The binder covered a surface where a helix lies beside a set of strands and their connecting loops, with charged side chains scattered around exposed hydrophobic ones. That surface belongs to a DUF2007 domain-containing protein from Paenibacillus, and the binder was an antibody Fv. All structures and binding effects described here were computed, and none was measured in an experiment.

Target sequence: MFKDRDKAIVRFSGEKEALRAVSSLLVDREVDFVFHKDKGGYLRTIDMLERKAWIALHKELAEKHPALEIKLW

Starting Fv: VH: QVQLVQSGGGVVQPRRSLRLSCAASGFTFSELDMHWVRQAPGKGLEWVAVIWYDGSKKYYADSVKGRFTVSRDNSKNTLYLQMNSLRAEDTSVYYCARQNNNNDPDYFDFRFLKTWGQGTLVTVSS VL: QPVLTQPPSASGSPGQRVTISCSGSSSNIGSSDVNWYQQLPGTAPKLLIYSDNNRLSGVPDRFSGSKSGTSASLAISGLQSEDEAVYYCAAFGSSSSSEVVFGGGTKLTVL

The predicted pose of the binder on its target:
């Protein structure tokens, strides 16, 4: 399961404002991503992120965007 | 790491053709939209064309419609610009540029040109 | 003619603050993010500010962007000689086509 992974593709779902904030952070960290509008819209990273990187992203985003859903693939 | 390396420029006579290439590395080329932007000597930037990540849609500036064709070969990580019926006013440095994400402005719009190639000069002699 | 309007030139002395304006319409700046590109002499443009006010990694914090209505602004504080460049604002013009519209560029001279 994803909890034991050192690297993962990260998927973000949420409101437009939250996804824009995710986009800004991913760009600042030079992480490429794509948007898919199926199933209400989500962003996913193109690159696999190391565990510490996606934990840091989740921590930073969770306070400002508590409805943001973050999943590992 | 992320790199766009351009080739194919040169001096060409009016009404002739030229094909520009832009070789990509350091990112998943097949998932990102690509653009061509040009700059005439001493002038500003002019957007020329876009091709979507999968090649399914292409859009052109009015100044080049019907004369230029953008294409991509995702198996070779290469973007192309076929320029036909060249005119003196097409003389420019041509840049390829990659977009930061695939295009879906209907849901949200946070698009920009993140990485640019080094440019290649096309001179159309009069 | 460029769709977005910028002053053709700007100048300032080292250490001063300079602002560069960018004026558009509801169909571009009013409905899309504004990006700023820096072009140093003899080089390709590079992204400086994205999504109105975000600095790309490695861009000094003396560069800042802002947007209000159909206008945008790039501010450079603590002006340095290496800031001498041409600055372009840009926005996407059509939501479905990914067309990009550029300003005419502002040549910044450091005195």
């Amino acid at each position: 399961m994803f909890k034991d992974r050192d690297k993962a593709i990260v998927r973000f779902s949420g409101e437009k404002e939250a996804l824009r904030a995710v986009s800004s952070l991913l760009v600042d960290r030079e992480v490429d991503f794509v948007f898919h509008k199926d199933k209400g819209g989500y962003l996913r990273t193109i690159d696999m992120l190391e565990r510490k990187a996606w934990i840091a992203l989740h921590k930073e985003l969770a306070e400002k965007h508590p409805a943001l859903e973050i999943k590992l693939w | 790491q992320v790199q766009l390396v351009q080739s194919g420029g040169g001096v060409v006579q009016p009404r002739r053709s030229l094909r520009l290439s832009c070789a990509a590395s350091g990112f998943t080329f097949s998932e990102l939209d690509m653009h061509w932007v040009r700059q005439a000597p001493g002038k500003g930037l002019e957007w020329v064309a876009v091709i979507w990540y999968d090649g399914s849609k292409k859009y052109y500036a009015d100044s080049v419609k019907g004369r230029f064709t953008v294409s991509r070969d995702n198996s070779k990580n290469t973007l192309y610009l076929q320029m036909n019926s060249l005119r003196a006013e097409d003389t420019s440095v041509y840049y390829c540029a990659r977009q930061n994400n695939n295009n879906d402005p209907d849901y949200f719009d946070f698009r920009f040109l993140k990485t640019w190639g080094q440019g290649t000069l096309v001179t159309v002699s009069s | 003619q460029p769709v977005l309007t910028q002053p053709p030139s700007a100048s300032g002395s080292p250490g001063q603050r300079v602002t560069i304006s960018c004026s558009g319409s509801s169909s571009n700046i009013g409905s899309s993010d504004v990006n700023w590109y820096q072009q140093l002499p003899g080089t390709a443009p590079k992204l400086l500010i994205y999504s109105d006010n975000n600095r790309l990694s490695g861009v000094p914090d003396r560069f800042s962007g802002s947007k209000s209505g159909t206008s945008a602004s790039l501010a450079i504080s603590g002006l340095q000689s290496e800031d001498e460049a041409v600055y372009y604002c840009a926005a996407f013009g059509s939501s479905s086509s990914s067309e990009v519209v550029f300003g005419g560029g502002t040549k910044l001279t450091v005195l």

Numbering runs sequentially along each chain and follows no antibody scheme. The target's helix presented K16, L19, R20, S23, S24 and V27, followed by D32 in a loop and a strand from F33 to H36, with R44 and I46 farther along the chain.

## Round 1: three CDRs

If tested, heavy-chain T28N + heavy-chain F112Y + light-chain L56N would be expected to fall behind the starting design. Heavy-chain F112 had rested against target V27, while heavy-chain T28 and light-chain L56 only grazed target I46 and V27, respectively. The variant could not be placed reliably on the target. Added polarity around the hydrophobic valine may have hurt, but no mutation was isolated, and all were discarded.

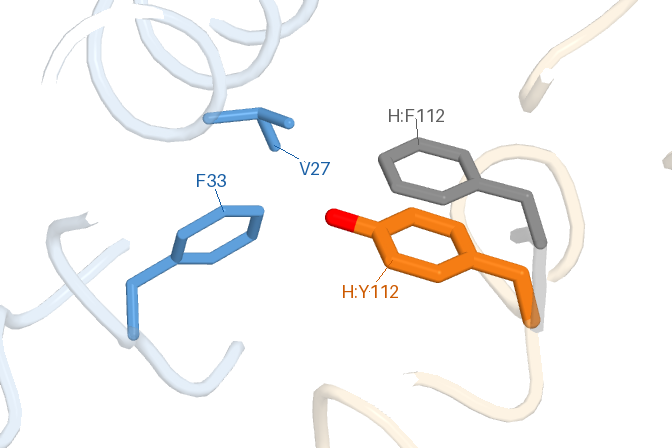
Heavy-chain F112Y beside target V27 and F33, with the old side chain in gray, the new one in orange and target residues in blue. These views use one predicted model apiece and draw its polar contacts as dashes; the text follows the consensus of the predictions, so the two can differ.

## Round 2: a charge in CDR-L2

Under light-chain D52N, predicted binding was far better, and this became the best design so far. Neither the aspartate nor the asparagine held a steady contact with the target, so contacts did not explain the gain. Removing a negative charge at nearly constant size may have altered the loop's shape or its electrostatics.

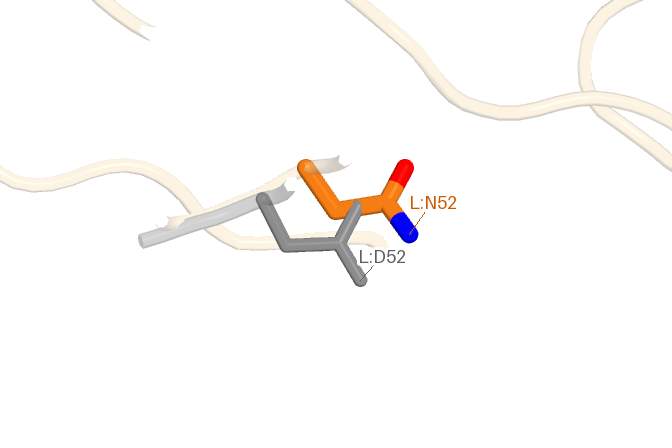
Light-chain D52N, with no target residue near enough to draw.

## Round 3: two CDR-L2 positions

In terms of modeled binding, light-chain S51Y + N54K was an improvement, and both mutations were carried forward. The serine had hydrogen-bonded to target R20. The tyrosine lay against that arginine, made a backbone hydrogen bond with it, and also hydrogen-bonded to target S23. Light-chain position 54 only brushed target S24 before and after.

Tyrosine suits such a site because its ring can cover an arginine's long side chain while its hydroxyl finds a polar partner. It was the likelier contributor, although the pair was not separated and CDR-H3 also shifted: heavy-chain Y107 left target F35 for G40 and G41, and heavy-chain F108 and D109 lost contacts with target R20.

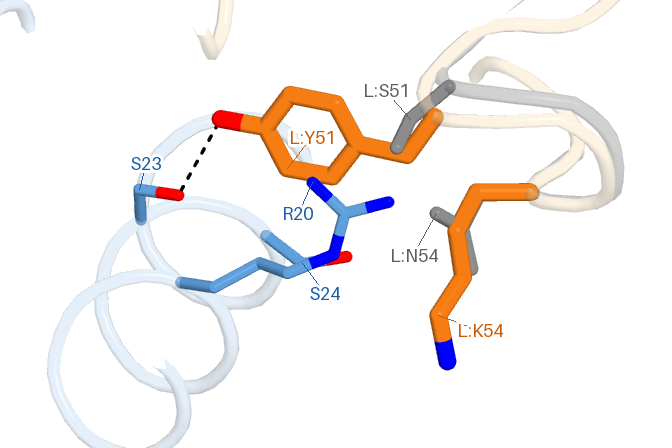
Light-chain S51Y + N54K with target R20, S23 and S24.

## Round 4: CDR-H3 and CDR-L2

Heavy-chain R98Y + light-chain L56D was predicted to come out far behind the best design so far and was dropped. Heavy-chain R98 had formed a salt bridge with target D32, which a neutral tyrosine cannot reproduce. The light-chain mutation put a charge where leucine had skimmed target V27. Either could have hurt, and the model gave no dependable arrangement to inspect.

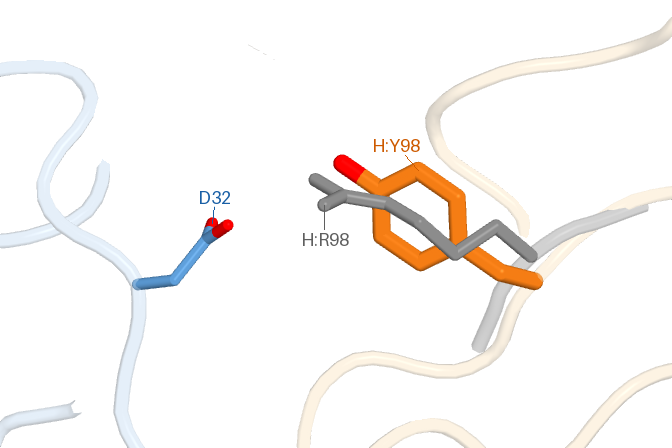
Heavy-chain R98Y near target D32, with the variant laid onto the earlier design's pose.

## Round 5: an amide in CDR-H1

Under heavy-chain E31N, computed binding was worse, so the glutamate stayed. Both side chains leaned on target I46, but only glutamate formed a salt bridge with target R44. Losing that charge pair probably explained the decline, although CDR-H3 contacts also rearranged.

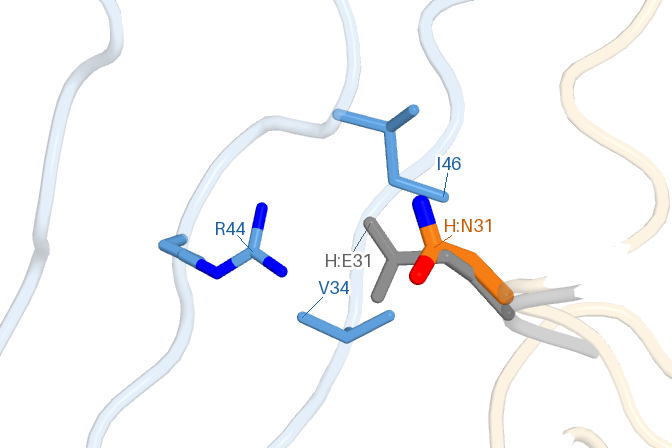
Heavy-chain E31N with target V34, R44 and I46.

## Round 6: polar positions in CDR-H3

For predicted binding, heavy-chain N100S + D109R was a large step backward and was not kept. The asparagine had been in marginal contact with target F33, and the aspartate with target K16. No trustworthy complex emerged afterward. An arginine near that lysine might have been repelled, though the serine's share remained unknown.

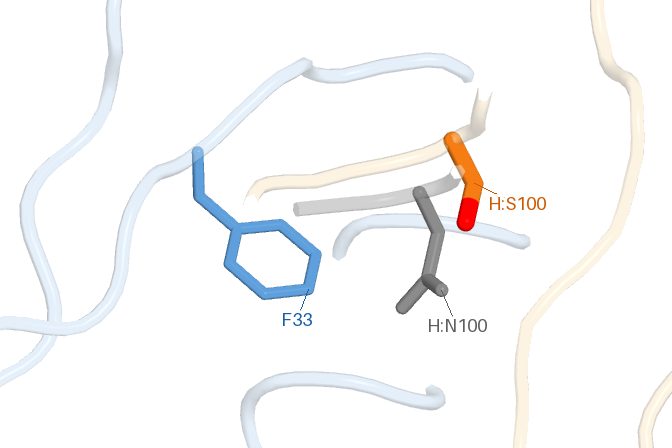
Heavy-chain N100S beside target F33.

## Round 7: mutations in both chains

If tested, heavy-chain L113A + light-chain S32N + light-chain Y51S would be expected to trail far behind the best design so far. The first two positions had made no steady target contact, whereas light-chain Y51 had engaged target R20 and S23. Removing its ring was the obvious suspect, but the variant's placement was too uncertain to confirm this. None of the mutations was retained.

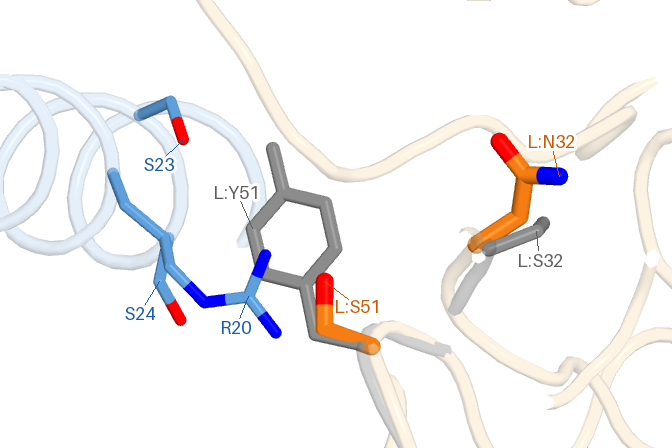
Light-chain Y51S + S32N with target R20, S23 and S24, the variant laid onto the earlier design's pose.

## Round 8: leucine and phenylalanine

With heavy-chain F110L + light-chain L56F, modeled binding was worse, and the pair was set aside. Heavy-chain F110 had spanned target K16, R20 and F35, while the smaller leucine kept only R20. Light-chain F56 settled against target V27, but that added contact apparently did not make up for the lost reach between helix and strand.

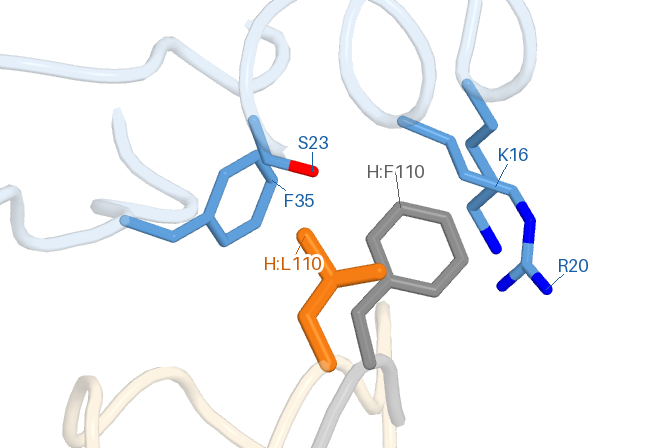
Heavy-chain F110L with target K16, R20, S23 and F35.

## Round 9: two aromatic positions

In terms of computed binding, heavy-chain F108Y + light-chain Y51N was a major setback and was rejected. Heavy-chain F108 had nestled against target K16, L19 and F35, but its tyrosine replacement held no steady contact. Light-chain N51 merely grazed target R20 and S24, without the former packing and hydrogen bonds. Both patches changed together, so the cost could not be divided between them.

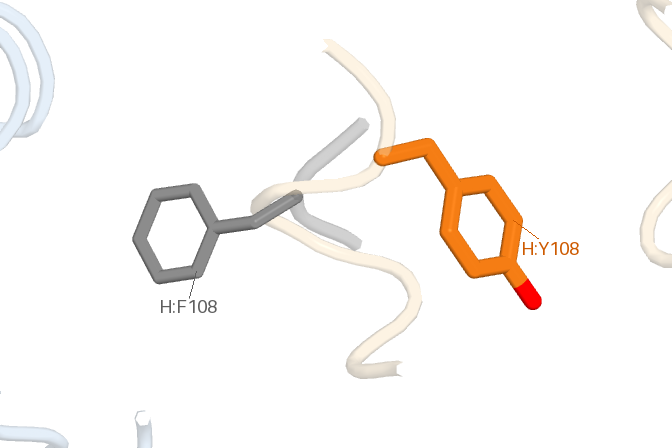
Heavy-chain F108Y, with the old binder laid onto the new pose and no target residue near enough to draw.

## Round 10: a ring in CDR-H1

Heavy-chain E31Y was predicted to finish behind the best design so far and was not adopted. Like asparagine earlier, tyrosine kept the contact with target I46 and lost the salt bridge to target R44. Two very different neutral replacements had now fared alike, suggesting that the negative charge mattered.

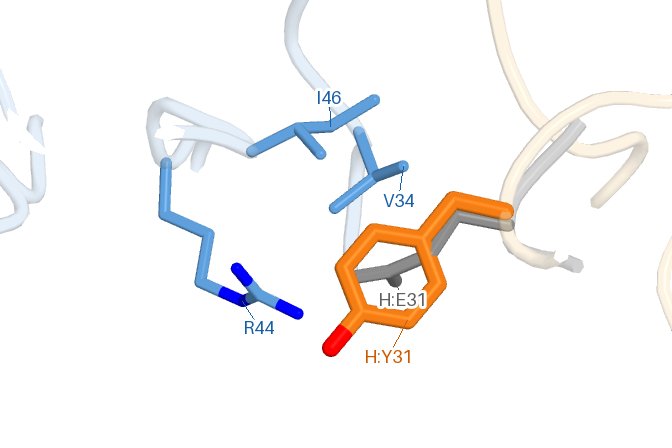
Heavy-chain E31Y with target V34, R44 and I46.

## Round 11: two phenylalanines and a lysine

Under heavy-chain F108T + heavy-chain F110M + light-chain K54Q, predicted binding was better, and all three entered the best design so far. Methionine preserved the contacts with target K16, R20 and F35, plausibly because its flexible, unbranched chain reached where leucine had not. Threonine gave up the packing against target K16, L19 and F35, and glutamine, like the lysine before it, only brushed target S24.

Elsewhere, heavy-chain N102 moved from target V34 to F35, while heavy-chain D104 gained contact with target H36 and a hydrogen bond to the backbone of target K37. Heavy-chain Y107 released target G40 and G41 and now covered the patch that the threonine had left. This rearrangement may have helped, but no single mutation could be credited.

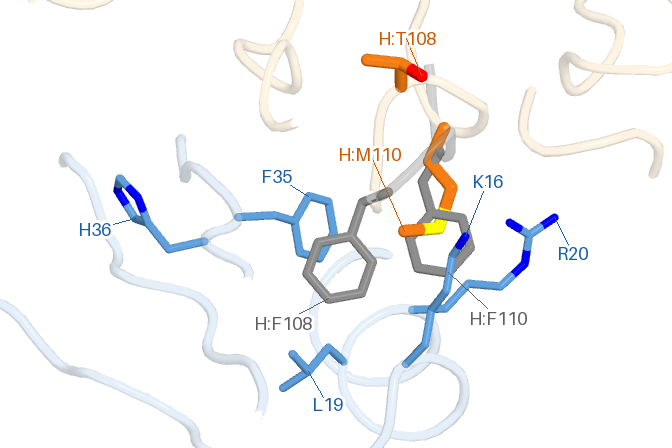
Heavy-chain F110M + F108T with target K16, L19, R20, F35 and H36.

## Round 12: CDR-H1 and CDR-H3

For modeled binding, heavy-chain F27Y + N101G was neither a clear gain nor a clear loss, and it was not carried forward. Either ring made only glancing contact with target D32. Glycine exchanged the asparagine's packing against target V34 for a backbone-to-backbone hydrogen bond with target F33, possibly an even trade.

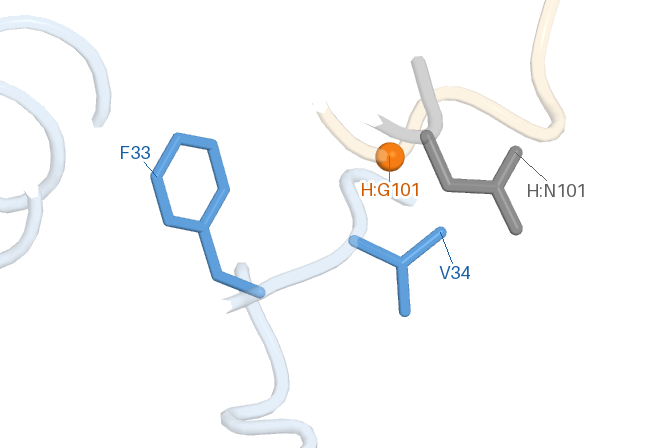
Heavy-chain N101G with target F33 and V34.

## Round 13: facing the helix

If tested, heavy-chain M110R + light-chain Y51S would be expected to land far behind the best design so far, which stayed unchanged. Both original residues had pressed against target R20, and the variant had no reliable placement. Arginine brought a positive charge toward target K16 and R20, while serine removed the ring covering R20, so repulsion and lost packing were both plausible causes.

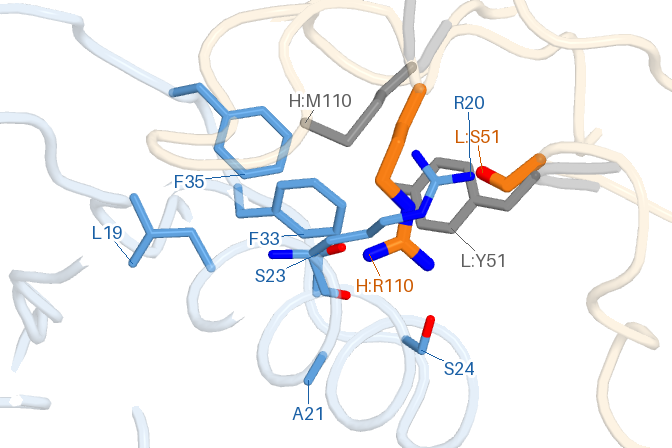
Heavy-chain M110R + light-chain Y51S laid onto the earlier design's pose, among target residues including R20, S23 and F35.

## Round 14: glycine alone

Under heavy-chain N101G, computed binding was essentially unaffected, and the asparagine stayed. Packing against target V34 again gave way to main-chain hydrogen bonds, this time with target F33 and F35, and heavy-chain N103 also bonded to the F35 backbone. Extra hydrogen bonds need not bring a net gain, since they replace bonds to water and a glycine-containing loop can cost more to order.

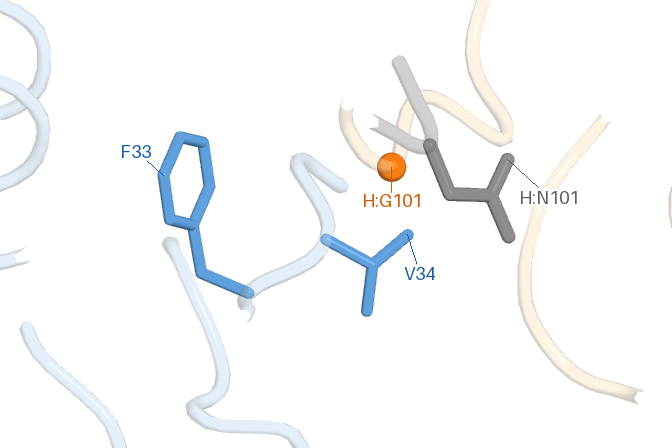
The single mutation heavy-chain N101G with target F33 and V34.

## Round 15: tyrosine alone

In terms of predicted binding, heavy-chain F27Y made little difference and was left out. The ring still only skimmed target D32, suggesting that the added hydroxyl found no useful partner. Heavy-chain L32 gained contact with that aspartate, without evident benefit.

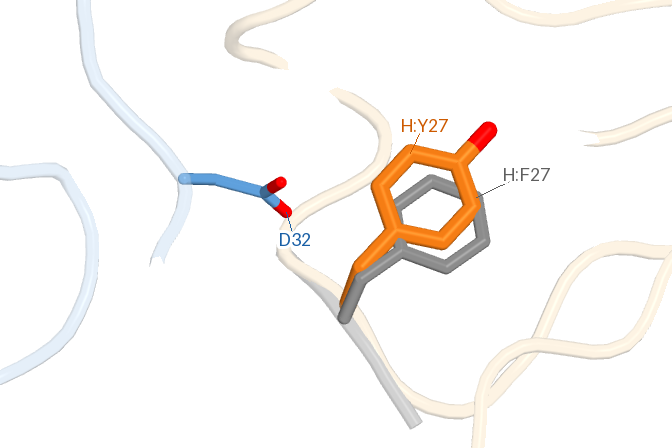
Heavy-chain F27Y beside target D32.

## Round 16: an amide in CDR-L1

Light-chain S32N was predicted to come out about level with the best design so far and was not kept. Neither residue touched the target steadily. This made it a less likely cause of the decline in round 7, although the surrounding design had since changed.

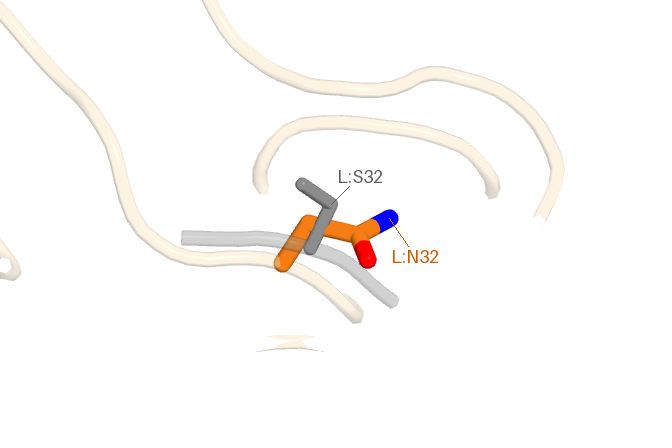
Light-chain S32N, with no target residue near enough to draw.

## The final design and what the target wants

The overall best design came from round 11 and was predicted to bind far better than the start, with a confidently modeled interface. It carried heavy-chain F108T + F110M and light-chain S51Y + D52N + N54Q.

Final Fv: VH: QVQLVQSGGGVVQPRRSLRLSCAASGFTFSELDMHWVRQAPGKGLEWVAVIWYDGSKKYYADSVKGRFTVSRDNSKNTLYLQMNSLRAEDTSVYYCARQNNNNDPDYTDMRFLKTWGQGTLVTVSS VL: QPVLTQPPSASGSPGQRVTISCSGSSSNIGSSDVNWYQQLPGTAPKLLIYYNNQRLSGVPDRFSGSKSGTSASLAISGLQSEDEAVYYCAAFGSSSSSEVVFGGGTKLTVL

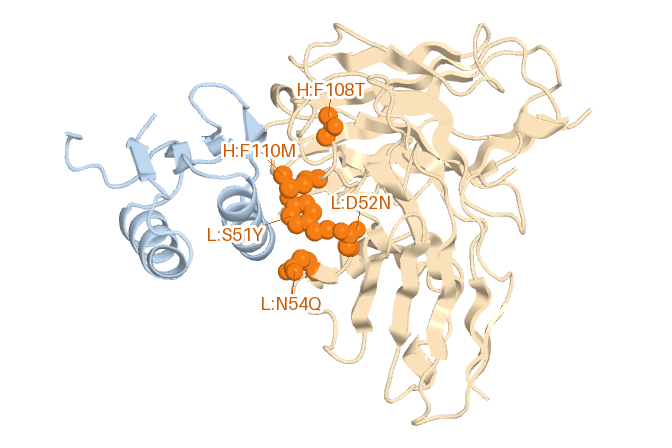
The whole final complex, with the target in pale blue, the binder in pale orange and side chains that differ from the start as orange spheres.

The predictions favored a binder that matched the target's charges. Heavy-chain E31 paired with target R44, heavy-chain R98 with target D32, heavy-chain D109 with target K16, and light-chain D33 with target R20. Only the first pair was probed by single mutations, and light-chain D33 was never varied.

Along the helix, they favored tyrosine at light-chain 51 against target R20 and S23, next to light-chain Y50 on target S24 and V27. Heavy-chain 110 appeared to need a hydrophobic side chain, methionine or phenylalanine, able to span target K16, R20 and F35. Heavy-chain N101, N102, D104 and Y107 covered the target from V34 to K37, and a ring at heavy-chain 108 was dispensable in that arrangement. Asparagine was strongly preferred to aspartate at light-chain 52, despite making no steady contact.

The predictions argued most directly against neutralizing heavy-chain E31. On the weaker evidence of combined mutations, they also discouraged removing the charge of heavy-chain R98, shrinking light-chain Y51, placing leucine at heavy-chain 110, or bringing arginine toward target K16 and R20.